The target is a tetratricopeptide repeat-containing protein from Actinomycetes, possibly a single domain of it.

Target sequence: MDLDSPVLRMCQDGMRAEAEGRPAAARTLFRLAWDASRDDYEACVAAHYLARQQSDPEEILYWNREALARADKVGDDRVAAFYPSLHVGVGLAYERLGDPDRARVAFDRAREHVPALPPGEYGDLLRAAITEGLARLHGPQD

Starting binder sequence: MTEAQIKMIRKLIKAIGIVIKNDDLTDEDKIDIIELLLELIRPTYNGEPPGLNPSGLPGIPMDSAEYYREVLRQQ

All structures and changes in binding described here were predicted by computation, and none was checked experimentally.

## Design 1: G56I and I60P

With G56I and I60P, predicted affinity increased greatly. The binder's loop residue G56 had made no lasting contact, whereas I56 formed a backbone hydrogen bond to target Q12, perhaps because replacing a flexible glycine steadied the loop. In binder helix 3, P60 kept the isoleucine's contacts with target A81 and Y122 and took over F82 from neighboring P61. Farther away, binder M8 settled against target P6, A36 and R38. This comparison could not separate the edits, and both were carried into the working design.

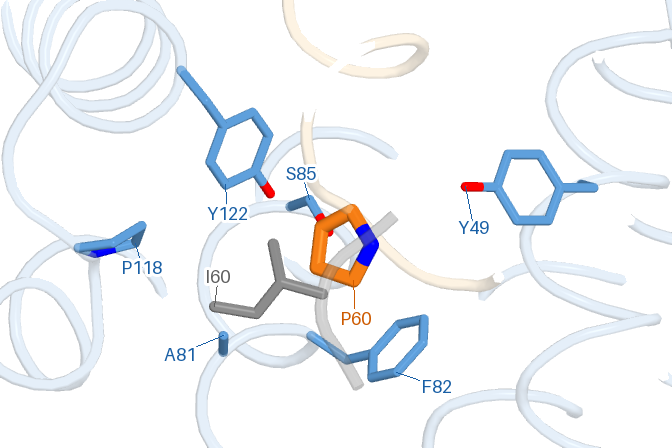
I60P with target Y49, A81, F82, S85 and Y122, showing the old side chain in gray, the new one in orange and target residues in blue. Each close-up shows one of several predicted models, with close polar atoms joined by dashes; the description keeps to bonds found in a majority of the models.

## Design 2: D29N and E48A

D29N with E48A made predicted binding much weaker. D29, in binder helix 2, had formed a salt bridge with target R22 and rested against A25, while the loop residue E48 had only grazed target D4. Asparagine cannot supply the charge for that bridge, but the variant had no reliable docked structure, and neither edit could be singled out. Both were discarded.

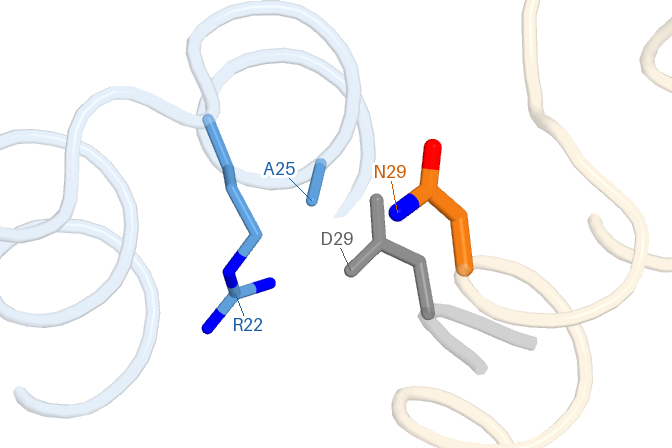
D29N beside target R22 and A25.

## Design 3: D29Y and Y68K

Predicted affinity decreased sharply with D29Y and Y68K. Tyrosine removed the binder's negative charge opposite target R22. In helix 3, lysine replaced a ring that had lain against target S85, Y122 and L126, a largely nonpolar patch likely to disfavor a charge. Either change might have done the damage, and the binder's placement was again uncertain. The working design stayed as it was.

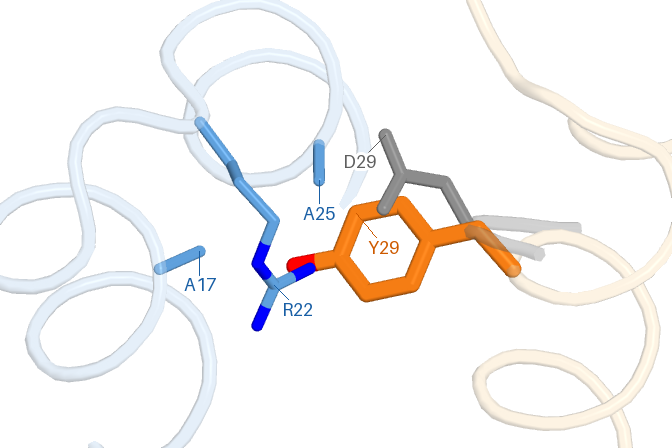
D29Y, laid onto the earlier design's pose, with target A17, R22 and A25.

## Design 4: L52N and Q75Y

L52N and Q75Y left predicted binding about the same. The binder's loop leucine had nestled among target L3, L8, R9 and Q12, and asparagine held none of these contacts. At the binder's C-terminus, tyrosine turned a glancing contact into packing against target L92, E95, R96 and R136, with a hydrogen bond to the L92 backbone. A loss and a gain may have canceled, or both may have mattered little. Neither edit was kept.

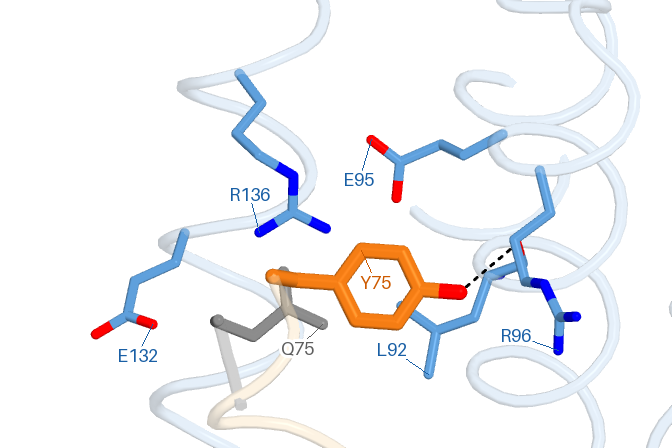
Q75Y among target L92, E95, R96, E132 and R136.

## Design 5: R69E

The charge reversal R69E barely altered predicted affinity and was not adopted. R69, in binder helix 3, had paired with target E121 and leaned on L125, whereas glutamate found no stable partner. The salt bridge was apparently dispensable, as solvent-exposed ion pairs often are.

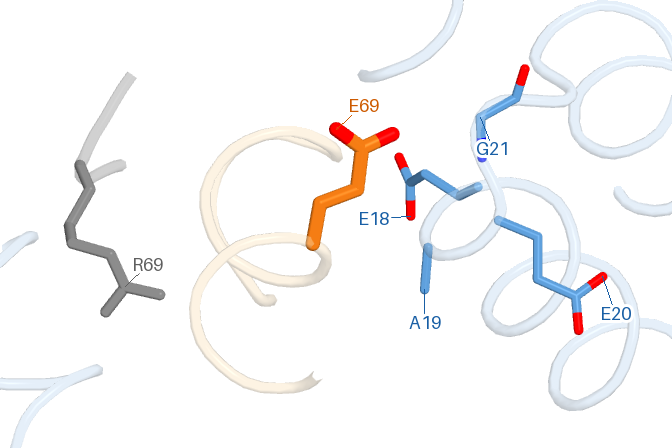
R69E, with the old binder laid onto the new pose, near target E18, A19, E20 and G21.

## Design 6: L40F and A65D

Combining L40F and A65D gave far weaker predicted binding. In binder helix 2, F40 retained the leucine's contacts with target P6 and R9 and also reached M10. In helix 3, A65 had only brushed target Y122 and L125, and aspartate put a negative charge close to E121. The binder shifted, and its M8 lost target P6, A36 and R38. Charge repulsion was a plausible cause, though the bulkier phenylalanine could also have displaced the binder. Both edits were dropped.

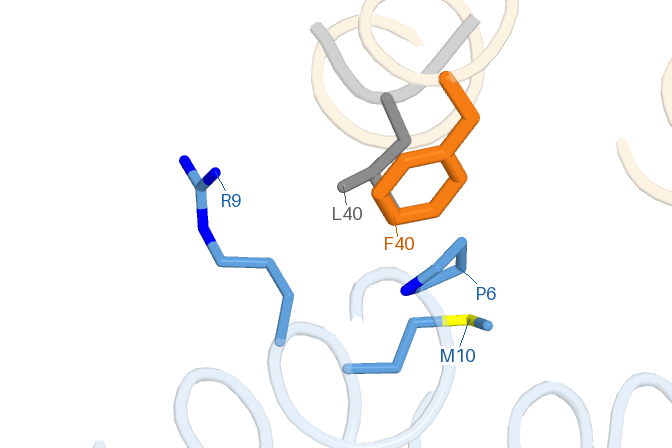
L40F against target P6, R9 and M10.

## Design 7: L52I

L52I produced no appreciable change in predicted affinity. In the binder loop, isoleucine kept target L8 and R9, gave up L3 and Q12, and picked up S5. This surface seemed to accept either shape of aliphatic side chain, and the working design retained leucine.

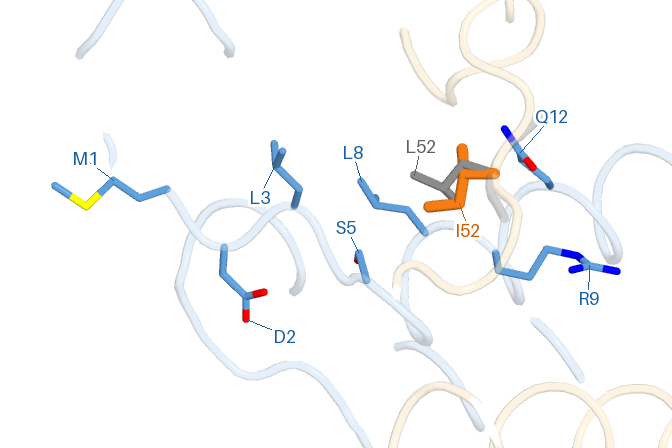
L52I with target L3, S5, L8, R9 and Q12.

## Design 8: P60N and L72E

Predicted binding held level with P60N and L72E. Both edits made binder helix 3 more polar. N60 only skimmed target Y122, where proline had also met A81 and F82, and E72 lost the leucine's packing against target L125, A128 and A129. The contacts did not explain why these losses cost so little. Neither edit went forward.

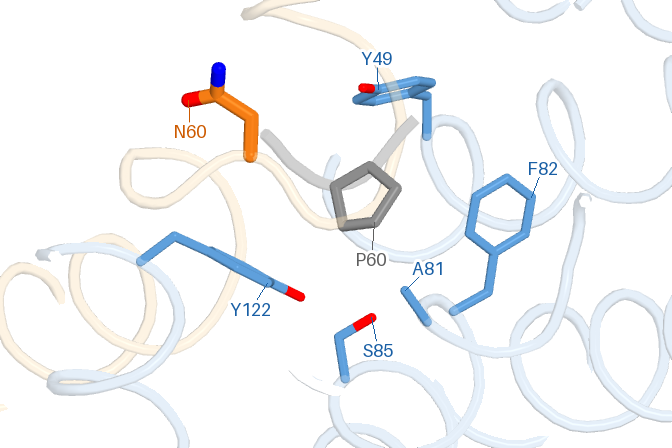
P60N near target A81, F82, S85 and Y122.

## Design 9: L36V and P50Q

After L36V and P50Q, predicted affinity was essentially unchanged. The shorter valine in binder helix 2 still reached target D13 but no longer R9 or M10. In the loop, Q50 preserved the proline's backbone hydrogen bond to target R9, while its packing moved from D4 and S5 to S5 and P6. A backbone bond can survive a new side chain, which may partly explain the tolerance. The pair was set aside.

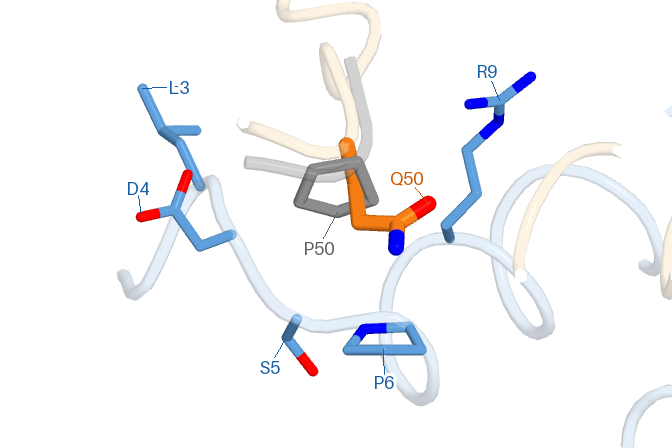
P50Q beside target D4, S5, P6 and R9.

## Design 10: L52H and D63M

L52H with D63M made predicted binding neither stronger nor weaker. Histidine, like asparagine earlier, lost the loop leucine's contacts with target L3, L8, R9 and Q12. In binder helix 3, D63 had touched target M15, whereas methionine lay against A81 and Y122, plausible partners for a nonpolar chain. The exchange brought no net benefit and was not retained.

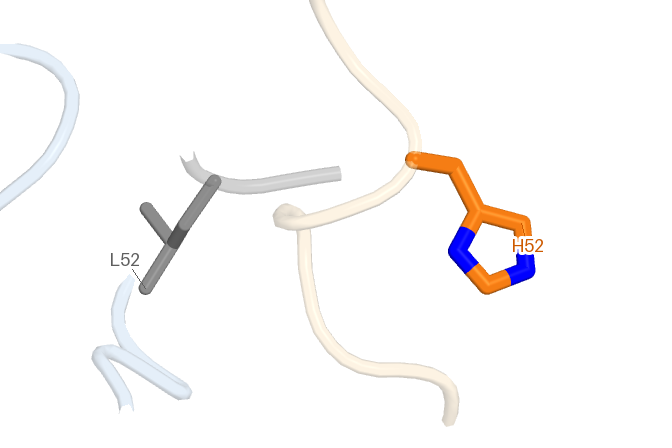
L52H, with the old binder laid onto the new pose and no target residue close enough to be drawn.

## Design 11: P60G and D63T

With P60G and D63T, predicted affinity stayed about where it was. Lacking a side chain, binder G60 let go of target A81, F82 and Y122, while T63 lay against target E18 instead of M15. Together with design 8, this suggested that packing at binder position 60 contributed little. The working design was unchanged.

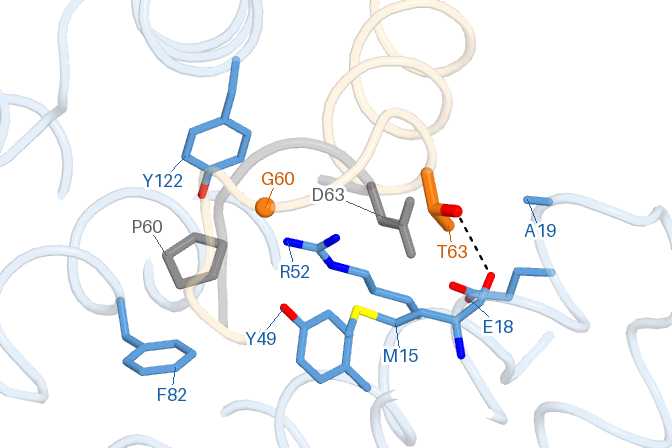
D63T and P60G with target M15, E18, F82 and Y122.

## Design 12: P58M

P58M had little effect on predicted binding and was not kept. The binder's loop proline had rested on target L8, whereas methionine made only a faint contact with A81. Neighboring binder G59 also lost its backbone hydrogen bond to target Y49, so neither that bond nor the proline ring appeared essential.

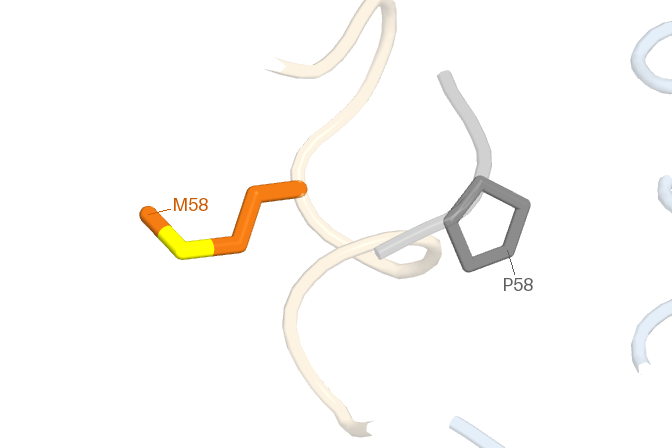
P58M, with the old binder laid onto the new pose and no target residue near enough to show.

## Design 13: E48N

On its own, E48N caused a large decrease in predicted affinity and was rejected. The local contacts offered little explanation, since the binder's loop glutamate had scarcely met target D4 and asparagine had no consistent partner. However, binder M8 again lost target P6, A36 and R38, so E48 may have helped indirectly, through loop shape or overall charge. This also raised the possibility that E48A alone accounted for design 2.

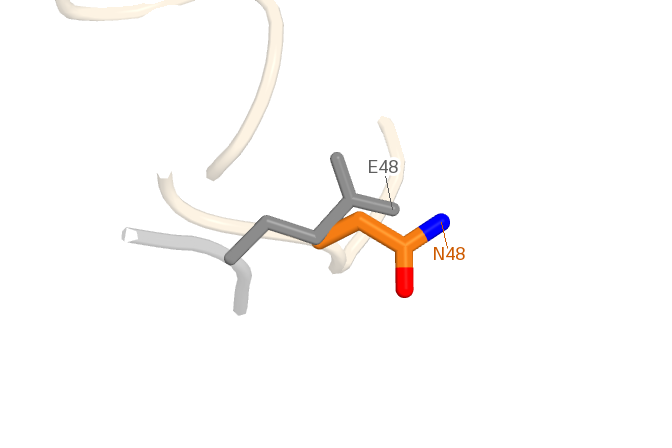
E48N, with no target residue within drawing distance.

## Design 14: P60I

Restoring the original residue with P60I left predicted affinity much the same. Binder I60 contacted target H48, F82 and L86 in place of the proline's A81, F82 and Y122. Because this variant differed from the starting binder only by G56I, it pointed to that edit as the main source of the gain in design 1. Proline remained in the working design.

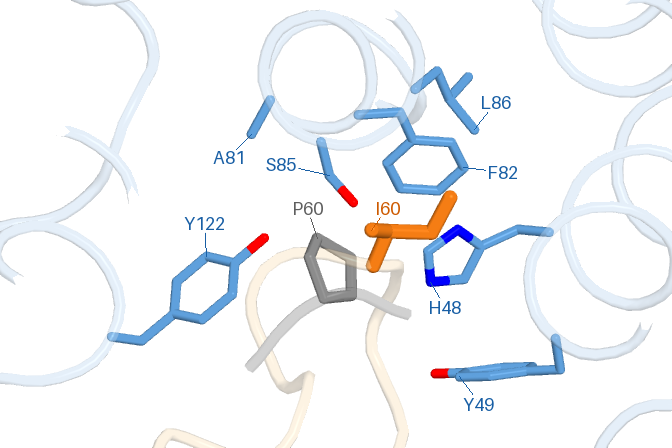
P60I among target H48, A81, F82, L86 and Y122.

## Design 15: A65I

Predicted binding was largely unaffected by A65I. In binder helix 3, isoleucine packed against target E121, Y122 and L125, where alanine had made only light contact. There was evidently room for a larger side chain, so any harm from A65D in design 6 more likely came from charge than size. The edit was not carried forward.

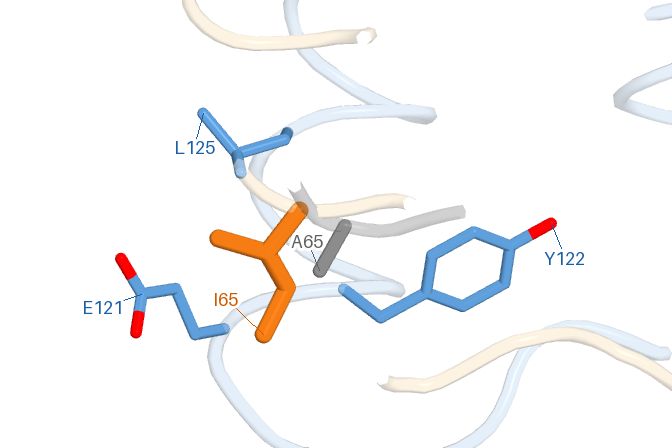
A65I against target E121, Y122 and L125.

## Design 16: P50V

P50V increased predicted affinity and joined the working design. The binder's loop proline had touched target D4 and S5 and made a backbone hydrogen bond to R9. Valine lay against S5 and P6, without that bond. A compact nonpolar side chain may suit the ring of target P6, since polar glutamine reached the same residues in design 9 without benefit. That design also carried L36V, however, and the contacts alone did not settle the reason.

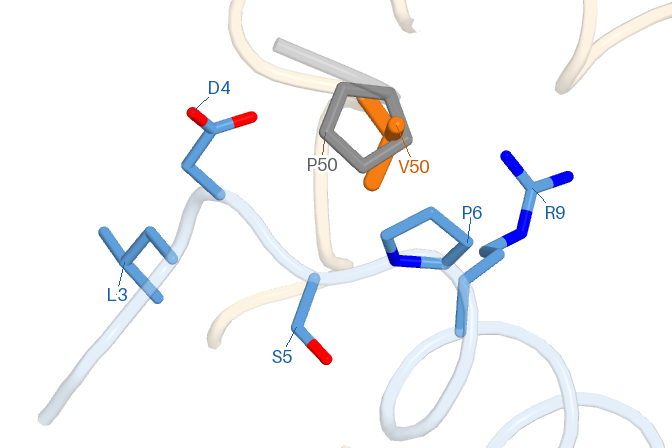
P50V beside target D4, S5, P6 and R9.

## Design 17: L52G

L52G left predicted affinity roughly level and was not adopted. Binder G52 only grazed the target, giving up the leucine's packing against L3, L8, R9 and Q12. Its neighbors may have compensated: binder V50 reached target L3, G51 formed a hydrogen bond with L3 between the two backbones, and P54 met target M1.

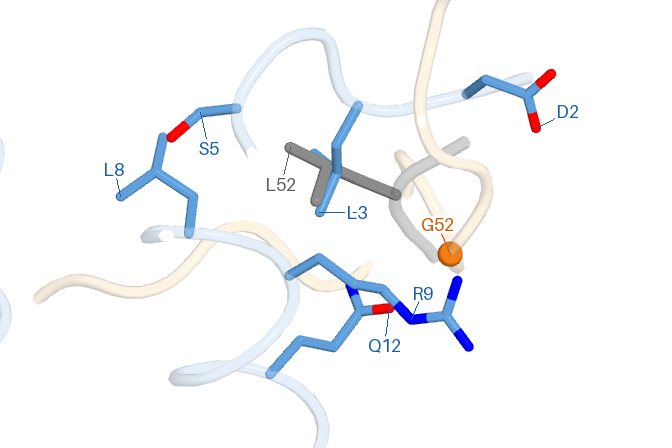
L52G near target L3, L8, R9 and Q12.

## The final design

The best design was design 16, which carried P50V, G56I and I60P. Its interface was modelled with confidence, and its predicted binding was far stronger than that of the starting binder.

Final sequence: MTEAQIKMIRKLIKAIGIVIKNDDLTDEDKIDIIELLLELIRPTYNGEPVGLNPSILPGPPMDSAEYYREVLRQQ

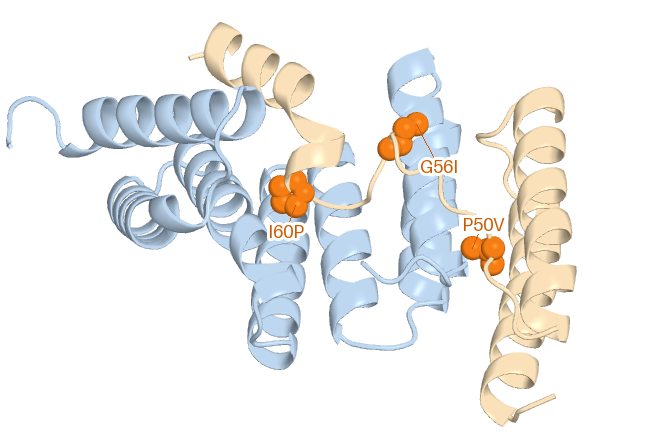
The whole final complex, with the target in pale blue, the binder in pale orange and side chains that differ from the start as orange spheres.

## What this target wants from a binder

The predictions favored changes in the binder loop facing the target's N-terminal helix: valine at 50 against target S5 and P6, and isoleucine at 56, which in the final model packed against target Q12 and M15 and bonded to Q12 through its backbone. They also favored keeping binder E48, despite its minimal contact. Packing of binder M8 against target P6, A36 and R38 accompanied stronger predicted binding, though M8 itself was never edited.

Elsewhere, the modelled interface rested on nonpolar binder L25, I33 and L40 along the target's first two helices, acidic D29 opposite target R22, and aromatic Y68 against target S85, Y122 and L126. The predictions favored leaving these in place, although none was tested alone. Binder positions 52, 58, 60, 63 and 69 tolerated substitution, even when contacts were lost.

The changes to avoid, by these predictions, were replacing E48 and, less certainly, removing the charge at 29, putting lysine at 68, enlarging L40 or placing an acid at 65 beside target E121.